# Side-chain replacements in a nanobody against 4a-hydroxytetrahydrobiopterin dehydratase

The target, 4a-hydroxytetrahydrobiopterin dehydratase: MPFTQEEIEAHLEKLEGWELEEGRWIVRKYNFSSFMKGIAFVDEVAAISEAFNHHPFITIDYKTVTLRLTSWDDGGIMAVDIKEAQQYNEAFEKMRSSH

The starting nanobody (VHH): QVQLQESGGGLVQPGGSLRLSCAASGSVFSRIFMGWYRQPPGKQREWVATIGTGGITFYADSVKGRFAISRDNAKNTVYLQMNDLKPEDTAVYYCNAKNKNINSWGQGTQVTVSS

Modelled complex:
């Protein structure tokens, strides 16, 4: 069952940078020092989303990558959306902290 | 493809009520998120409420507790019941239908709240 607005907001408190947008998606913008780093992140997003068989809308505005997630077929935001967003945050942090 | 037509707008006194309707034509209404947006005079369009395909509802803070969105899938219609209206609710109200392949807007209906 899709989460209520209150349930989503509770999950988002533990999920850095993700926000509920217009009752339709959770969304985060990721900023990069270069366009090519953003593209590398999108490749990681592609791999993660393929493994879930569940894909975000991906927008690339130069050095900013925006991810939007919802479960259209289930009629709202589901646990898979939260779990997937967590993995995108982990991928982003690994890119930033590693070399 | 989805075509949307809003109705039910008008002039109302502060504290009054109105019920907006949005009739949808086209296939797959039951699989579409429906929402209401509004554009106050001289301001950008802003989100008001959303209802998912399973009936889960979402509201902007400014209308929570006063407005209620609902849908009737048999009639392909979404409603916005607006209670305790305030002058700041004055706007053109737009219906929106969205899924991953669709993003359709109605032409809008004017709501004016004036003393």

Numbering runs sequentially along each chain and follows no antibody scheme; residues belong to the binder unless marked as the target's. All structures are modelled and all binding effects predicted by scoring them, with nothing measured.

The site combines the target's N-terminal region, its E22–W25 stretch, and a helix and loop spanning W72–I77. In the starting design, framework residues Y37 and W47 and CDR2 residue T50 hydrogen-bond to target E22, while F58 lies against target Q5, I8, L20 and G23. F33 in CDR1 and K98 in CDR3 both meet target R24 and W72.

## G54→R

The CDR2 replacement G54→R scores above the starting design and becomes the current lead. Glycine makes no lasting contact, whereas arginine rests on target P2 and hydrogen-bonds to the backbone of target D74. Its reach probably extends the interface.

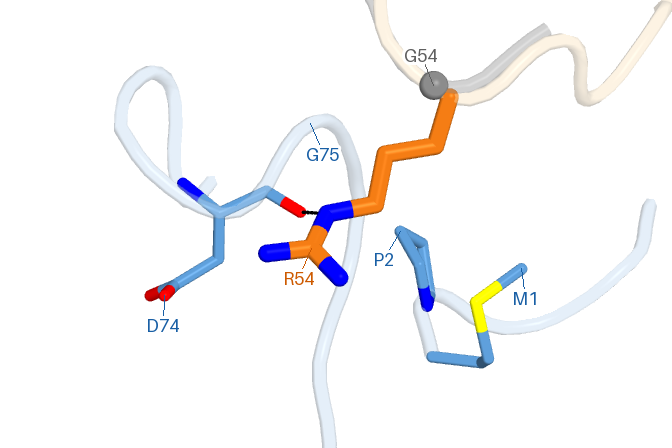
G54→R near target P2 and D74, with the old residue in gray, the new in orange and the target in blue. In every panel, a dashed line is a polar contact in that particular model; the discussion ignores those that don't recur across predictions.

## T50→Y

T50→Y in CDR2 is predicted to impair binding severely. Tyrosine gains a hydrogen bond to target R24, but positions 50 and 47 both lose theirs to the backbone of target E22. The ring may be too large to preserve that arrangement.

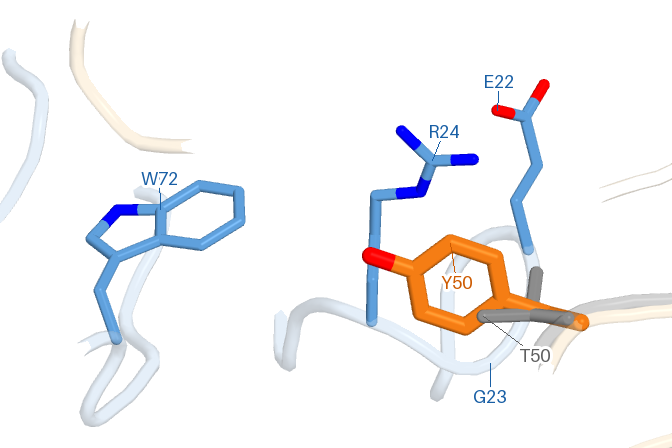
T50→Y beside target E22, G23 and R24.

## F33→P

With F33→P, the variant scores below the current lead. Proline keeps target W72 but leaves target G75 and G76, and K98 and K100 also lose their hold on target W72. The phenyl ring seems to support packing beyond its own contacts.

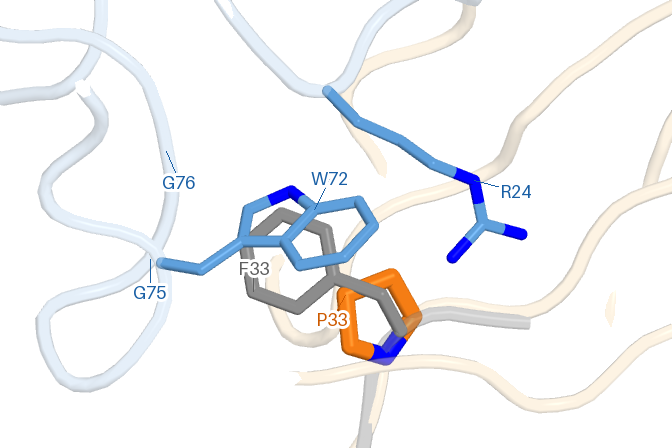
F33→P facing target W72, G75 and G76.

## F33→A + T50→I + K98→N

Together, F33→A + T50→I + K98→N score far below the current lead. The variant cannot be placed reliably, so its contacts are unknown. It removes an aromatic ring, a bonding hydroxyl and a long side chain, any of which could matter.

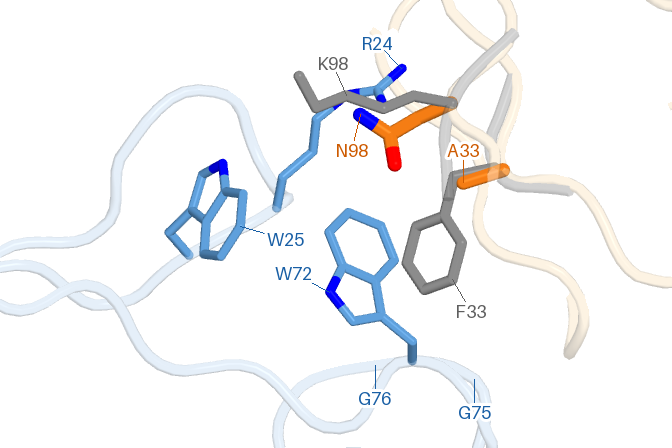
F33→A + K98→N overlaid on the earlier pose, near target R24, W25 and W72.

## G52→Q + I56→T + I102→L

G52→Q + I56→T + I102→L is predicted to improve binding, and all three replacements are carried forward. In CDR2, G52 only grazes target G75, whereas glutamine hydrogen-bonds to the backbone of target G23. Position 56 stays marginal and position 102 makes no stable contact. Y37 gains a bond to target R24, and R54 trades its bond to target D74 for packing on target G75. Glutamine is a plausible contributor, though not isolated.

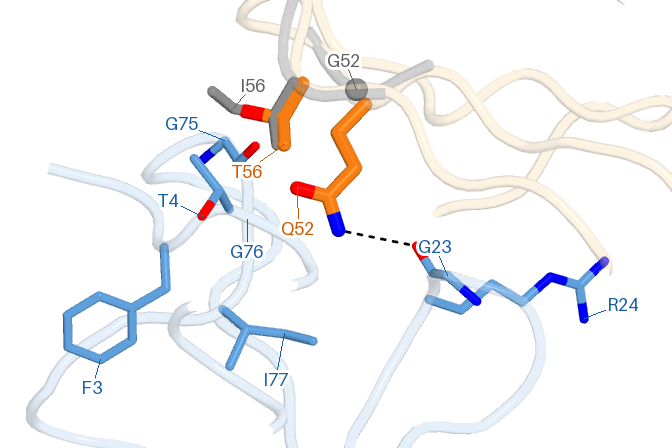
G52→Q + I56→T with target F3, T4, G23 and G75.

## K98→L

K98→L scores above the current lead and is retained. Leucine touches the same target residues as lysine, R24, W25 and W72, although K100 loses a salt bridge to target D73. A pair of tryptophans and an arginine probably suit a hydrophobic neighbour better than another positive charge.

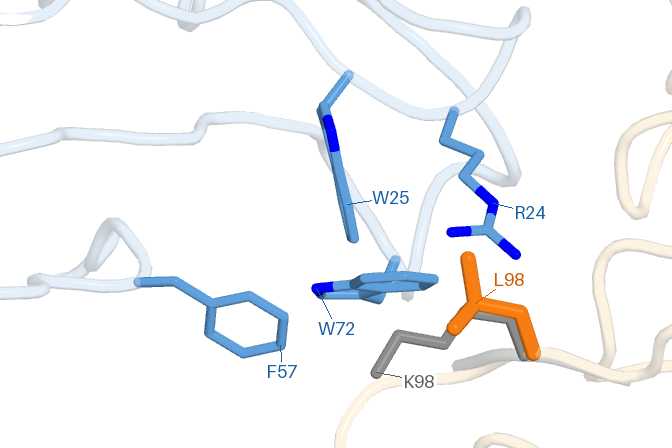
K98→L among target R24, W25 and W72.

## T50→L + R54→N + T56→S

Predicted binding is impaired by T50→L + R54→N + T56→S. N54 and S56 add hydrogen bonds to the target backbone at G75 and F3, respectively, but leucine cannot reproduce threonine's bond to target E22. That loss may outweigh the gains.

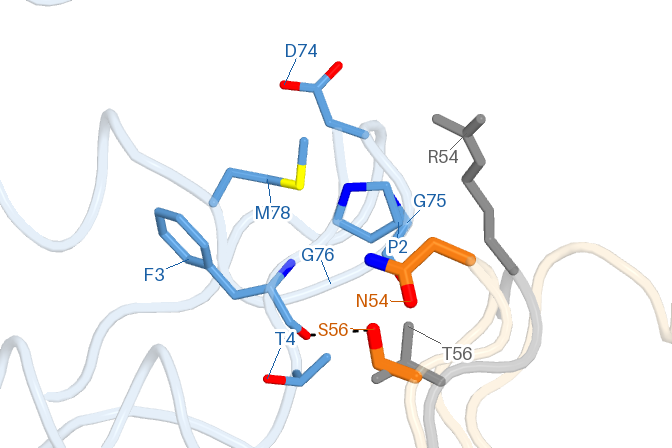
R54→N + T56→S near target F3 and G75.

## N103→R

The CDR3 replacement N103→R scores far below the current lead. Asparagine only brushes target R24, and the variant has no dependable pose. Repulsion between the two arginines is possible but conjectural.

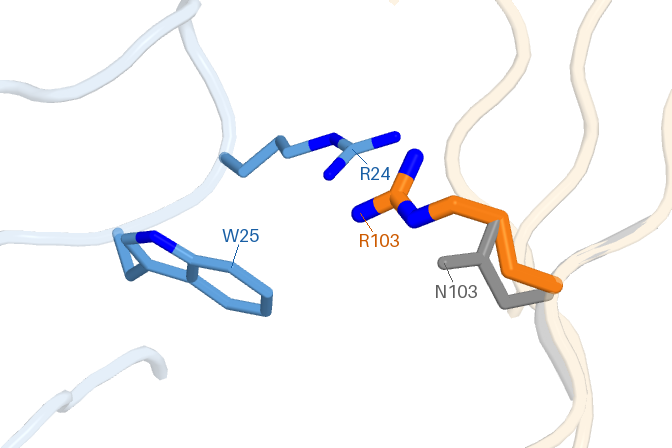
N103→R overlaid on the earlier pose, beside target R24 and W25.

## R54→Y

R54→Y leaves predicted binding essentially unchanged, so arginine stays. Tyrosine keeps target G75 and exchanges target P2 for D74, suggesting that either large side chain can cover this edge.

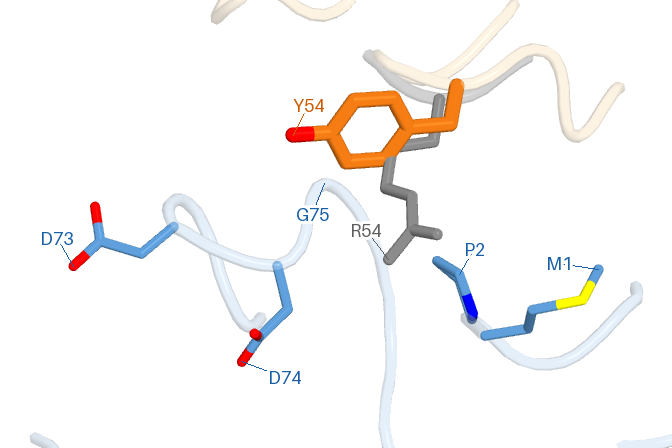
R54→Y near target P2, D74 and G75.

## Q52→G + L98→N + L102→I

The variant Q52→G + L98→N + L102→I scores below the current lead. Glycine gives up the bond to target G23, polar N98 loses target W25, and Y37 no longer bonds to target R24. Position 102 still lacks stable contacts, making the other two replacements likelier causes.

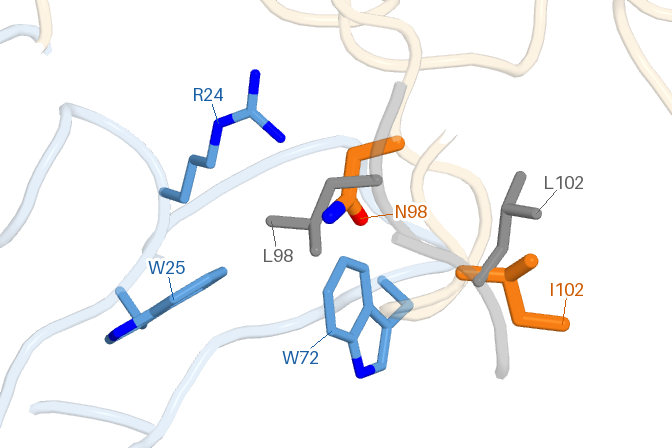
L98→N + L102→I with target R24, W25 and W72.

## F58→L + Y59→L + N96→D

F58→L + Y59→L + N96→D is predicted to impair binding greatly. L58 no longer reaches target I8, while position 59 keeps its backbone bond to target Q5. Despite its complementary charge, D96 loses asparagine's bond to target R24, and Y37 loses its own. The penalty may be shared between the two regions.

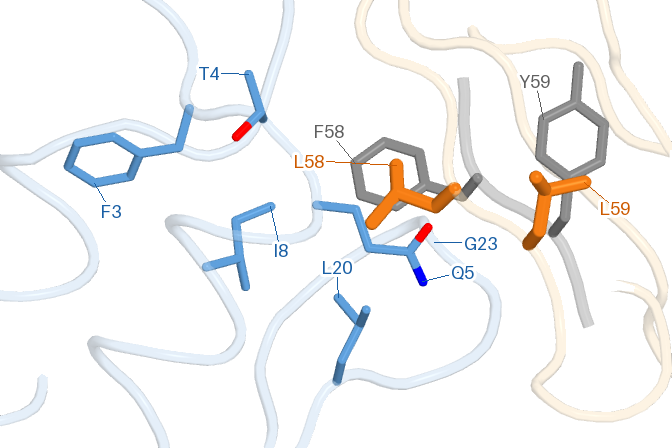
F58→L + Y59→L against target Q5, I8 and L20.

## R31→T + T50→D + Y59→F

Combining R31→T + T50→D + Y59→F gives a variant that scores far below the current lead. Position 31 loses only a glancing contact with target D73, and F59 retains the backbone bond to target Q5. D50 forms a salt bridge with target R24 but abandons target E22 and G23, apparently a poor exchange.

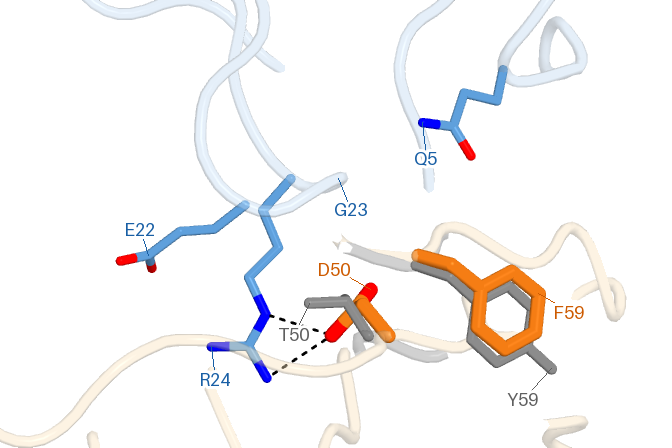
T50→D + Y59→F near target Q5, E22 and R24.

## F58→Y

F58→Y is predicted to impair binding. Tyrosine hydrogen-bonds to the backbone of target F3 and gains target T4, but loses target I8. Accommodating the hydroxyl may draw the ring away from this hydrophobic contact.

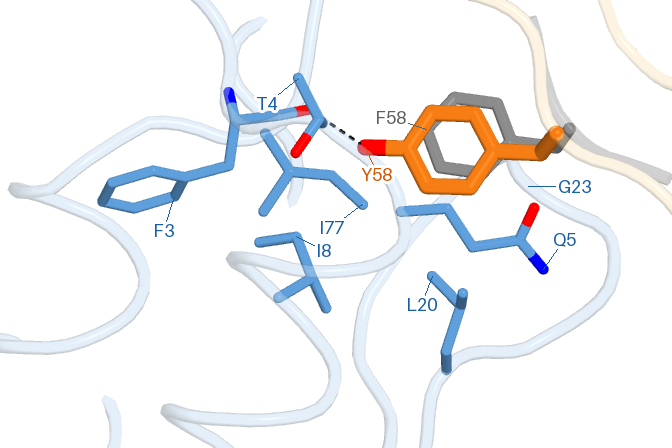
F58→Y with target F3, T4, I8 and L20.

## N103→W

With N103→W, the design scores below the current lead. Tryptophan lies against target W25, where asparagine merely skims target R24. The added contact does not explain the decline.

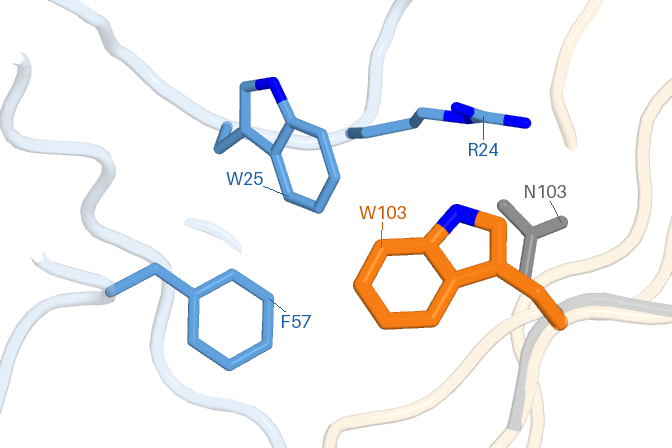
N103→W beside target R24 and W25.

## R31→G + F33→R + K100→R

R31→G + F33→R + K100→R scores far below the current lead. Positions 33 and 100 leave target W72 and form salt bridges with target E9 and E16, respectively, while G31 makes no lasting contact. The modelled nanobody has shifted, and the new charge pairs apparently cannot replace the aromatic packing.

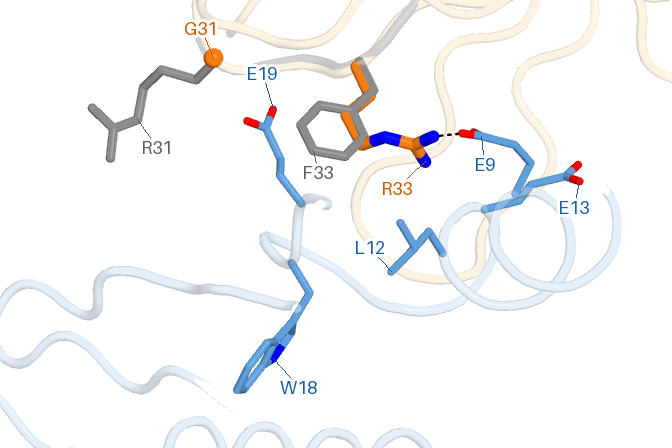
R31→G + F33→R near target E9, L12 and E19, with the earlier binder overlaid on the new pose.

## T53→G

T53→G in CDR2 scores about level with the current lead and is not adopted. A faint contact with target G75 becomes a hydrogen bond between backbones, suggesting that the threonine side chain is dispensable.

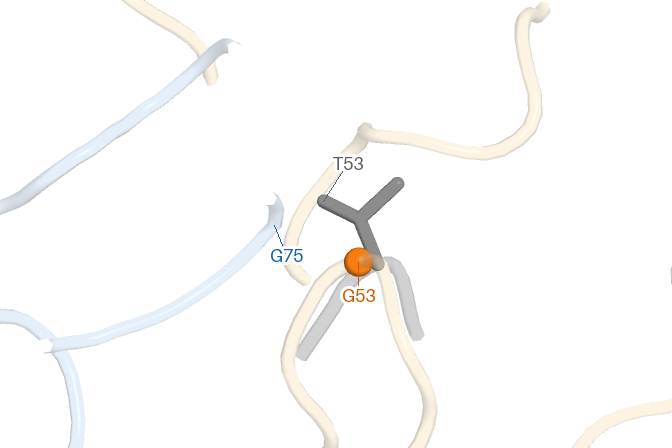
T53→G beside target G75.

## F33→M + Q52→G + K100→P

F33→M + Q52→G + K100→P is predicted to impair binding sharply. Methionine scarcely meets the target, lacking phenylalanine's packing on target R24, W72 and G75, and glycine loses the bond to target G23. P100 keeps target W72, but L98 loses it, and Y37 and N96 release target R24. The centre of the interface appears to loosen, with no single cause isolated.

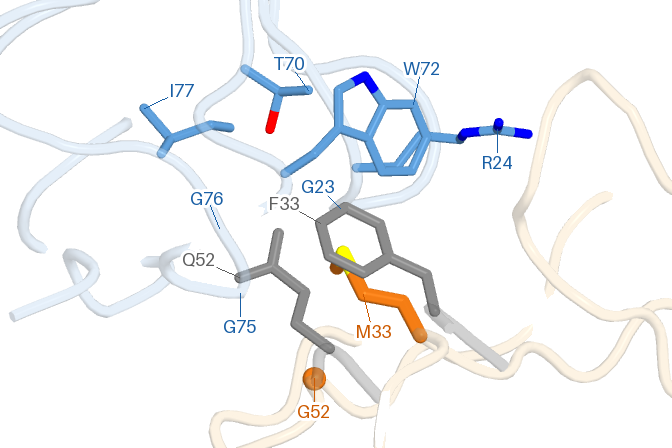
F33→M + Q52→G near target G23, R24, W72 and G75.

## G52→Q + G54→R + I56→T + K98→L + I102→L

The best design overall carries these five replacements, scores far above the start and has a confidently predicted interface.

Its sequence: QVQLQESGGGLVQPGGSLRLSCAASGSVFSRIFMGWYRQPPGKQREWVATIQTRGTTFYADSVKGRFAISRDNAKNTVYLQMNDLKPEDTAVYYCNALNKNLNSWGQGTQVTVSS

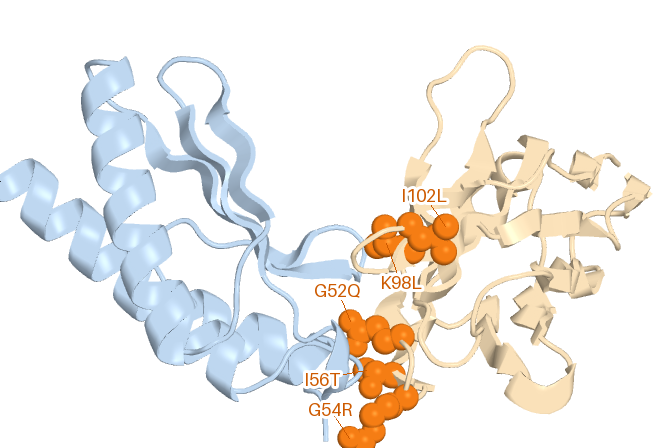
The final complex, with the target pale blue, the binder pale orange and side chains that differ from the start as orange spheres.

The predictions favor nonpolar packing in two places: aromatic F33 and aliphatic L98 against target R24 and W72, and phenylalanine at 58 against target I8 and L20. Between them, they favor neutral hydrogen-bonding groups, with Y37, W47 and a small threonine at 50 holding target E22, Q52 reaching target G23, and Y37 and N96 engaging target R24. Support for Q52 and N96 comes only from combined replacements. Position 54 accepts either arginine or tyrosine.

The predictions disfavor removing the ring at 33, adding a hydroxyl at 58 and placing a bulky residue at 103. Every variant that replaces T50 also scores lower. Against this target, an added hydrogen bond or salt bridge is not expected to compensate for disturbing the central contacts.